# Side-chain chemistry at an antibody interface with a DUF3263 protein

A surface that places charged groups beside hydrophobic ones poses a chemical problem: covering the hydrophobic parts also strips water from the charges, which then need new partners. This site on a DUF3263 domain-containing protein from Microbacterium mixed acidic residues, an arginine and histidines with apolar stretches of helix. The binder was an antibody Fv. All structures were modelled, and every reported effect came from a computed assessment of the interface rather than a measurement.

Target sequence: MAELKAPALLDFEARWGHHTGAKELAIMDDLDMRPARYYQLLTRAARSLDGIAHDPMTCRRVRDETATAA

Starting antibody: VH: QVQLQQPGAELVKPGASVKLSCKASGYDFLDSGMNWVKQRPGQGLEWIGNIFPLLNVINYNERFKSKATLTVDTSSSTAYMQLSSLTSDDSAVYYCARLIVKDKNSVYWGQGTLVTVSA VL: EIVMTQAAPSVPVTPGESVSISCRSSKSVVYSKGKSALYWFLQRPGQSPQLLIYRASNRASGVPDRFSGSGSGTAFTLRISRVEAEDVGVYYCLQIPEATITFGAGTKLELK

This is the structural model for those sequences.
């Protein structure tokens, strides 16, 4: 499966939001990827120019959440 | 082979707390959420909450938010649930489980811990 | 929170009969592209629950083909053809698409 681009990752994140069992299922089933890989790509997308241009509010939330978890 | 190991029983006094363990093996502990489920004798299954070790994110059933506290120790691949202010209503079997399934090989249950609250 | 309703608390059955067990949800459990995050578990006496059906209609590994699931959205059915003595236990439906995971109250399959 080709790797998802920042706009698509951020659209998925905006739809699903906070990590739940439902989101974990959707990551594995709809995106065909492991949750750990999803969050690696999402963290990169939320800091990218393309990502911020696409959905700046979702990018901010992701950056805030990953900074707190660090 | 995936295994979720739980102690068989805990006898506790009213008003006390107990910390239940669930040791996981046979899969990547960080990459899957751990669920906790309550079953009182002769009753159905109630979901208490889950914890996602990768993110340390916790979701609670609102009915259990003031009763249960979920944690993990990633170095030992062990999930914990602490139950506080125990009463006889808390006497039940408590399971840990991987419930989130994409396909037929992703669901595993522990054997359950019987918690008995007795004066 | 999605409420899962299994209207029949028990179903008496004679071995060899076919039975259906119903599960309804208070809201749609569709999570993507018409797929329903609806699961069926069997709990035999003294045992942990066991997965039978995932995503409404797919049999889990090792589950005999006399078990089948159907339905979508809010109404679901587990069918057991030619019931055997080993099928006795409590059948639960489970939904995942919301943050709170919920079970139905269970339907006990009993031999007459």

Residues were numbered sequentially along each chain, without an antibody numbering scheme. Each design was built on the best one so far, the current lead, and compared with it.

## The region around target E24

When heavy-chain G33->T was applied, predicted binding went up. In CDR-H1, the glycine had reached target E24 only through a backbone hydrogen bond. Threonine kept that bond and added one from its side chain, while heavy-chain F52 shifted from target T20 and E24 toward P35 and Y39. The hydroxyl probably suited a carboxylate partly shielded from water. This design became the current lead.

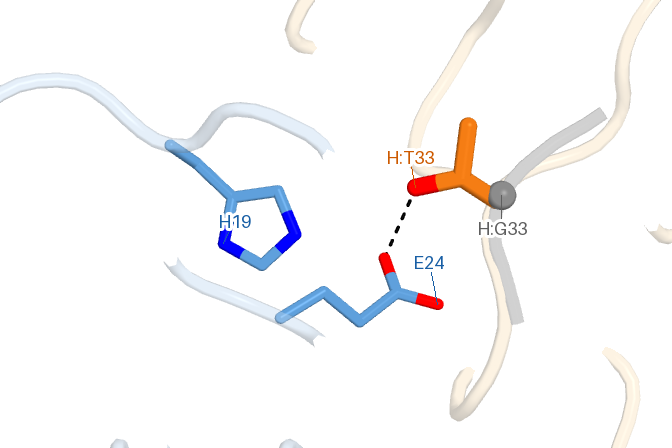
Heavy-chain G33->T is shown near target H19 and E24, with the old residue gray, the new one orange and target residues blue. The close-ups each come from a single predicted structure, whose polar contacts are dashed; the description keeps to bonds found in a majority of the models.

Heavy-chain S32->P and light-chain I96->Y, applied together, yielded a predicted looser binder. The proline, like the serine, only grazed target E24. In CDR-L3, the tyrosine kept the packing on target G21 and formed a hydrogen bond to E24, but heavy-chain T33 lost its bonds to that glutamate. New light-chain contacts with target G21 and A22 apparently did not compensate. Either mutation could have disturbed the threonine, and neither was kept.

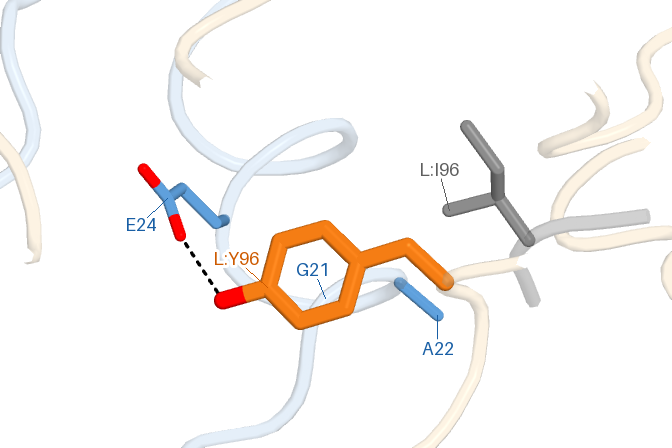
Light-chain I96->Y is shown with target G21, A22 and E24.

With heavy-chain L54->K and I100->T in place, the design roughly matched the current lead in predicted binding. The lysine in CDR-H2 packed on target A36 and Y39 as leucine had, presumably through its aliphatic stem. The threonine in CDR-H3 preserved the packing on target G21, E24 and L25 and added a hydrogen bond to E24. That bond brought no net gain in this pairing, so the lead stood.

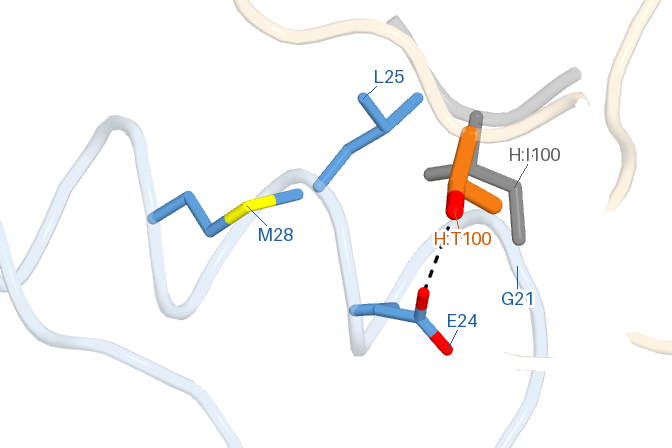
Heavy-chain I100->T is shown with target G21, E24, L25 and M28.

## The charged rim and neighbouring loops

Heavy-chain D28->S with light-chain Y31->L appeared to have no effect on modelled binding. The serine gave up the CDR-H1 aspartate's salt bridge to target R34. In CDR-L1, leucine still packed on target L25 but could not reproduce the tyrosine's hydrogen bond to D29. Both lost interactions seemed dispensable, perhaps because other antibody residues also served those target charges. Neither mutation was carried forward.

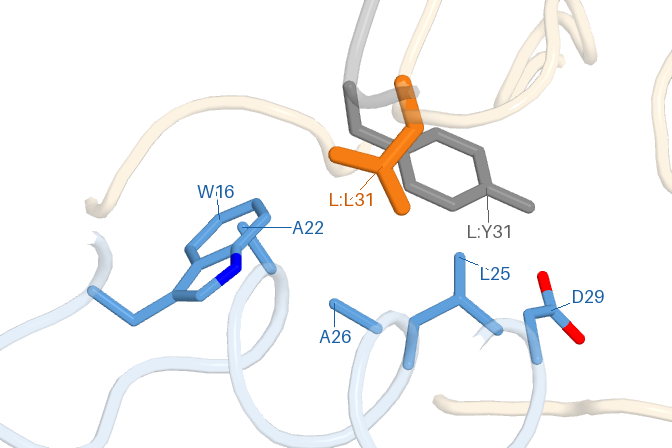
Light-chain Y31->L is shown with target A22, L25, A26 and D29.

Predicted affinity following heavy-chain D28->Q and light-chain Y31->I turned out essentially unchanged. Glutamine made no lasting contact with target R34, and isoleucine retained only the packing on target L25. The salt bridge from light-chain K35 to target D29 also disappeared. The lead stayed the same, and the result suggested that covering target L25 did not require an aromatic ring.

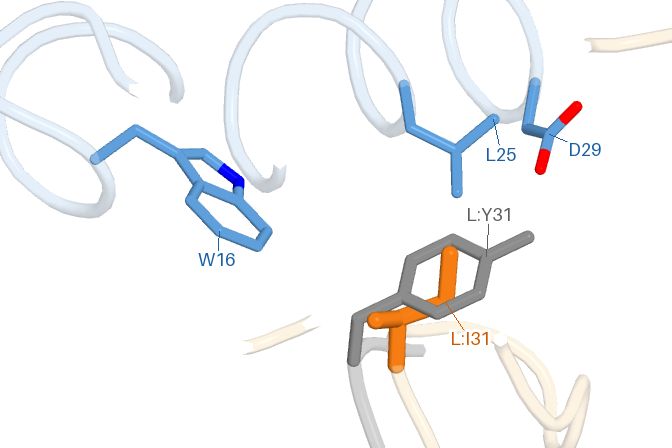
Light-chain Y31->I is shown with target W16, L25 and D29.

When heavy-chain S32->V and V57->P were applied, predicted binding fell sharply, and the pair was discarded. Heavy-chain position 32 remained at the fringe of target E24, while the proline in CDR-H2 largely gave up valine's packing on target H19. These small contact changes did not explain so large a loss. Proline and beta-branched valine both restrict the backbone, so either might have strained its loop.

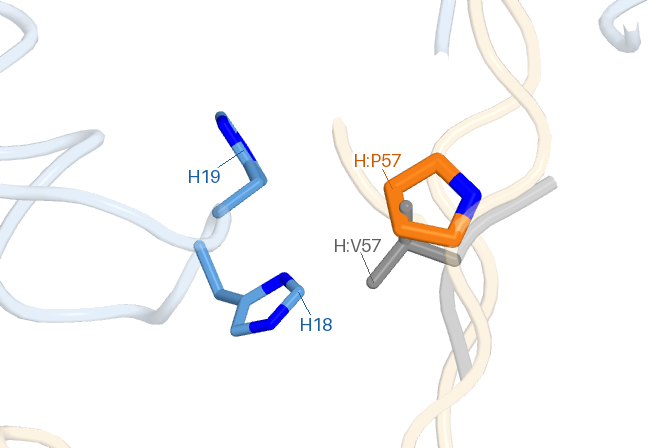
Heavy-chain V57->P is shown with target H18 and H19.

Light-chain A37->I yielded a design predicted to bind about as well as the current lead. The alanine in CDR-L1 had scarcely reached target L25, whereas isoleucine packed against it. Heavy-chain I100 and light-chain Y31 already covered that leucine, which may have left little to gain. The alanine was retained.

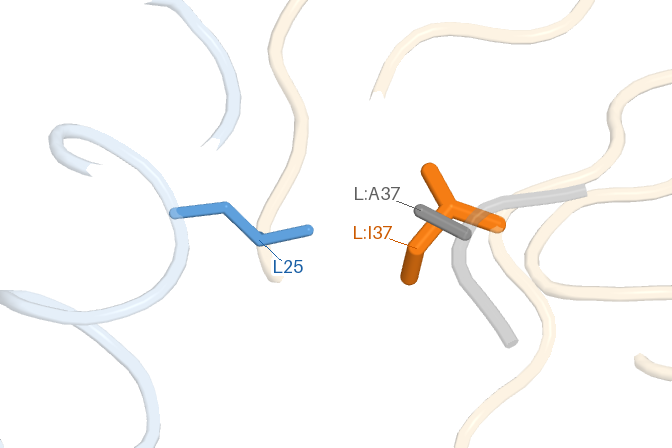
Light-chain A37->I is shown with target L25.

With heavy-chain D31->Y in place, the design was predicted to underperform the current lead by a wide margin. This CDR-H1 aspartate had formed a salt bridge with target R34 and a hydrogen bond to the backbone of A36. Tyrosine lost both and packed on target P35, A36 and Y39, while heavy-chain F52 lost contact with P35 and heavy-chain L54 with A36. The ring probably crowded its neighbours and left a backbone amide near the start of a helix without its partner. The mutation was rejected.

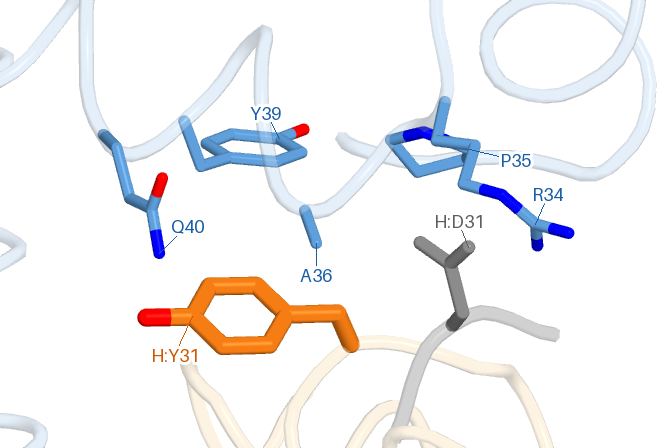
Heavy-chain D31->Y is shown with target R34, P35, A36 and Y39.

Heavy-chain L55->T with light-chain Y31->L appeared to leave modelled binding level, and the lead did not change. The smaller threonine in CDR-H2 still packed on target Y39. The light-chain leucine again held target L25 without bonding to D29, and light-chain K35 lost its salt bridge to that aspartate. Packing appeared elsewhere, on target H18, T20 and D30. A full leucine seemed unnecessary at heavy-chain position 55.

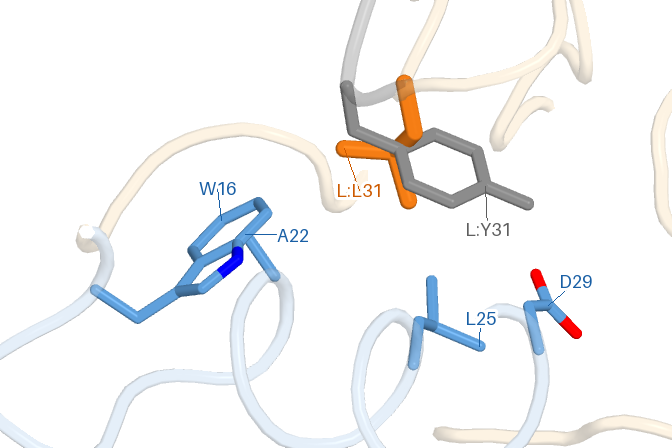
Light-chain Y31->L is shown with target W16, A22, L25 and D29.

## The heavy-chain loops over the target helices

Predicted affinity following heavy-chain T33->G and I100->V turned out far lower, and both were dropped. Returning to glycine removed the side-chain hydrogen bond to target E24. Valine packed on target M28 in place of G21, E24 and L25, and heavy-chain D28 lost its salt bridge to target R34. Losing both a polar partner and apolar cover around the glutamate was a plausible cause. Valine's size alone was unlikely to be responsible, since the similarly sized threonine had preserved that packing.

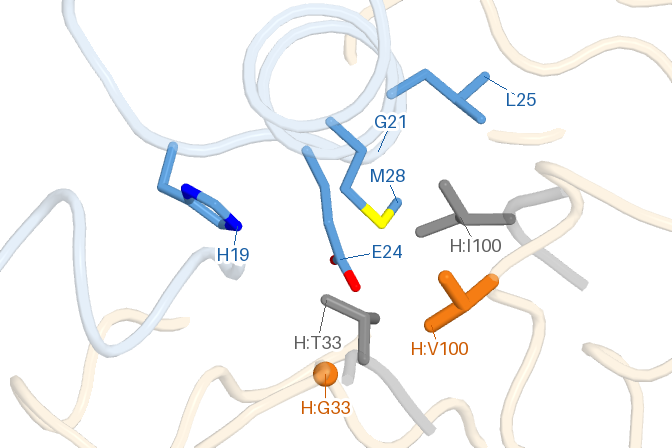
Heavy-chain I100->V and T33->G are shown with target G21, E24, L25 and M28.

When heavy-chain S32->G and K102->R were applied, predicted binding stayed flat. Glycine remained marginal to target E24. The arginine in CDR-H3 kept lysine's packing and backbone hydrogen bond at target M28 and its salt bridge to D32. It also gained a salt bridge to target D29 as light-chain K35 lost one, so the aspartate seemed merely to have changed partners. The lead was kept.

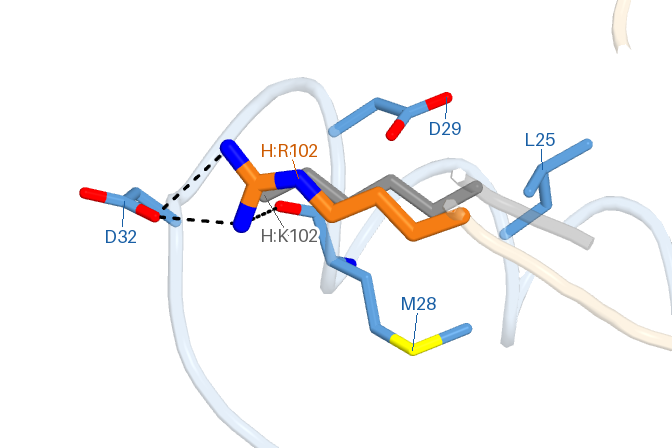
Heavy-chain K102->R is shown with target M28, D29 and D32.

Heavy-chain D31->S and L54->Y, applied together, yielded a predicted equivalent of the current lead and were not adopted. Serine lost the salt bridge to target R34 but kept the hydrogen bond to the A36 backbone. Tyrosine took over leucine's packing on target A36 and Y39. The contrast with heavy-chain D31->Y suggested that a small side chain bonded to the backbone mattered more than charge, although new light-chain contacts with target A22 and D30 may have masked a cost.

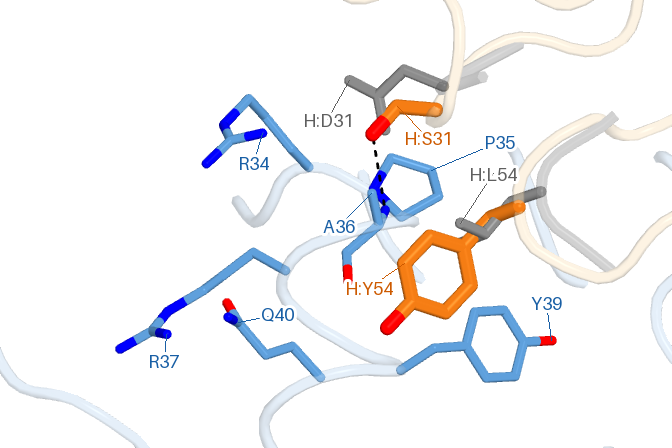
Heavy-chain D31->S and L54->Y are shown with target R34, P35, A36 and Y39.

With heavy-chain L54->F and L55->I in place, modelled binding matched that of the current lead, which was retained. Phenylalanine extended the packing on target A36 and Y39 to Q40, and isoleucine stayed against Y39. This patch appeared to accept varied side chains without rewarding extra bulk.

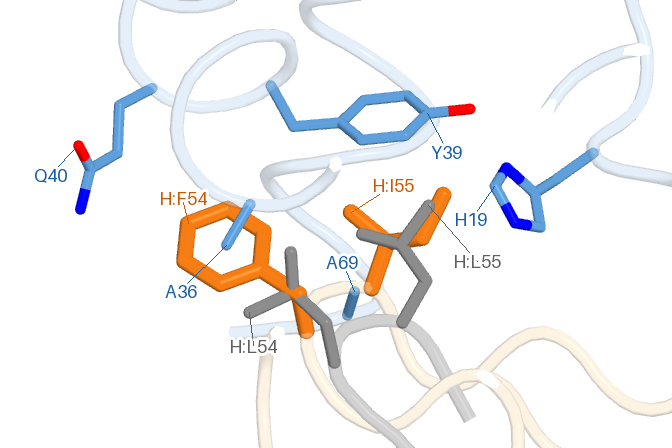
Heavy-chain L54->F and L55->I are shown with target A36, Y39 and Q40.

Heavy-chain D31->Q with N59->Q appeared to impair predicted binding, and the pair was set aside. The glutamine at heavy-chain position 31 still packed on target R34 and A36 but formed neither the salt bridge nor the backbone hydrogen bond. In CDR-H2, the other glutamine traded a hydrogen bond to target H18 for one to the H19 backbone. Heavy-chain D28 also lost its bridge to target R34. The outcome fitted a need for a short acceptor beside target A36, though the two mutations were not separated.

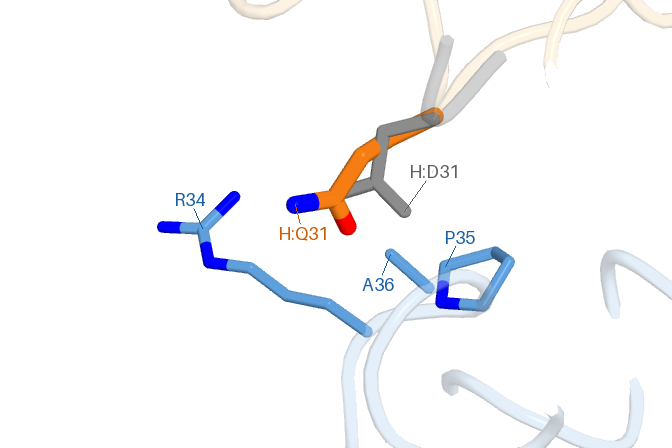
Heavy-chain D31->Q is shown with target R34, P35 and A36.

## The histidine loop and the light-chain edge

Predicted affinity following heavy-chain V57->S and light-chain I101->E turned out higher. Serine exchanged valine's packing on target H19 for slight contact with H18 and H19. The glutamate in CDR-L3 just reached target G21, where isoleucine had made no persistent contact. The clearer gains were indirect: the backbone of heavy-chain I58 formed a hydrogen bond to target H18, and heavy-chain I100 added packing on target M28. The loops may have settled more favorably, but neither mutation could be credited alone. Both entered the current lead.

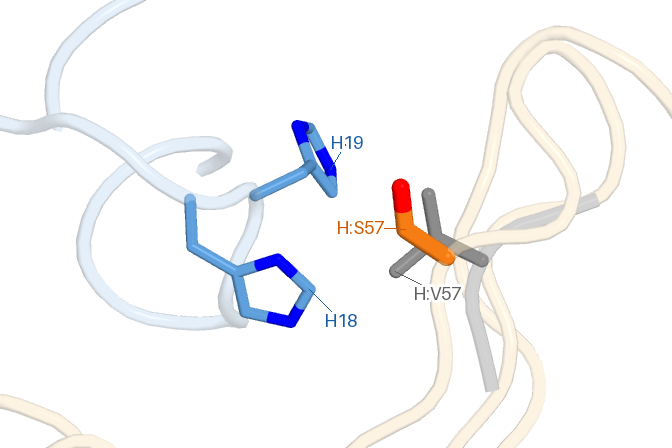
Heavy-chain V57->S is shown with target H18 and H19.

When heavy-chain S32->G and light-chain S32->K were applied, predicted binding held steady. The glycine again lay at the margin of target E24. In CDR-L1, lysine replaced serine's hydrogen bond to target D30 with salt bridges to D29 and D30, while light-chain K35 lost its bridge to D30. The added charge probably competed for acids that were already paired. Neither mutation was retained.

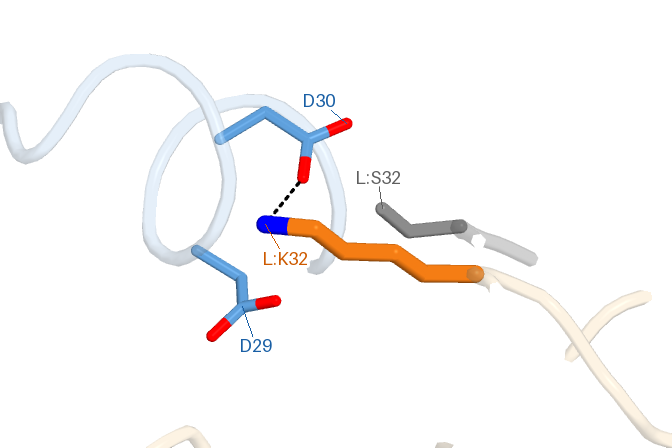
Light-chain S32->K is shown with target D29 and D30.

Light-chain K33->R and P97->S, applied together, yielded a predicted tighter binder and became part of the lead. The arginine in CDR-L1 brushed target D30, which lysine had not steadily contacted. The serine in CDR-L3 touched target A22 as lightly as proline had, and light-chain I96 stopped packing on target G21. Across the interface, heavy-chain S32 and the backbone of heavy-chain D31 gained hydrogen bonds to target R34, although heavy-chain R98 brought a like charge close to it. A small shift in the antibody's seating was possible, since the mutated residues' own contacts did not explain the gain.

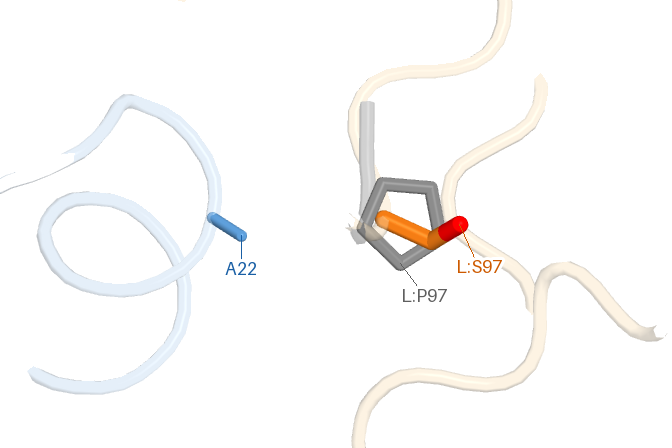
Light-chain P97->S is shown with target A22.

## What the target wants from a binder

The best design carried heavy-chain G33->T and V57->S with light-chain K33->R, P97->S and I101->E. It was predicted to bind far better than the starting antibody, with a confidently modelled interface.

Final antibody: VH: QVQLQQPGAELVKPGASVKLSCKASGYDFLDSTMNWVKQRPGQGLEWIGNIFPLLNSINYNERFKSKATLTVDTSSSTAYMQLSSLTSDDSAVYYCARLIVKDKNSVYWGQGTLVTVSA VL: EIVMTQAAPSVPVTPGESVSISCRSSKSVVYSRGKSALYWFLQRPGQSPQLLIYRASNRASGVPDRFSGSGSGTAFTLRISRVEAEDVGVYYCLQISEATETFGAGTKLELK

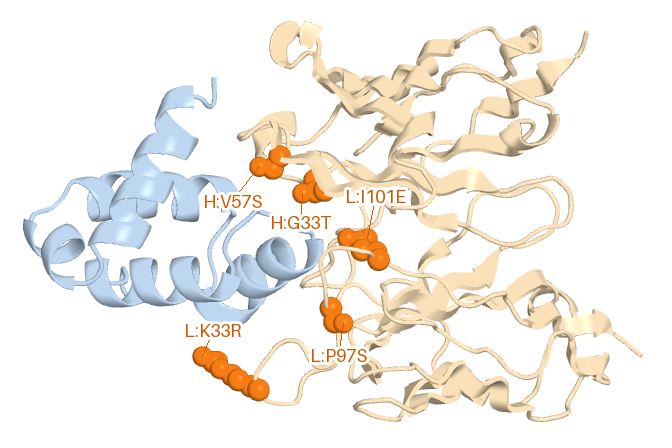
The final complex is shown with the target pale blue, the antibody pale orange and side chains that differ from the start as orange spheres.

The predictions most clearly favored short polar side chains in CDR-H1: threonine at heavy-chain position 33 to bond with target E24, and aspartate at heavy-chain position 31 to meet target R34 and the A36 backbone. Serine was tolerated at the latter position in one pairing. They also favored continued packing on target G21, E24 and L25 from heavy-chain position 100, by isoleucine or threonine.

Heavy-chain F52 and positions 54 and 55 covered the patch around target Y39, with the latter two accepting varied side chains. Light-chain position 31 covered target L25 with either an aromatic or an aliphatic residue. Heavy-chain K102 and light-chain S32, K35 and R55 paired with the target acids D29, D30 and D32, where additional salt bridges brought no predicted benefit. Heavy-chain S57 and light-chain R33, S97 and E101 were favored only in their pairs.

The predictions argued most directly against tyrosine at heavy-chain position 31. On evidence from paired mutations, they also disfavored glutamine there or at heavy-chain position 59, proline or valine at heavy-chain position 32, proline at heavy-chain position 57, and changes that stripped target E24 of its threonine partner or surrounding packing.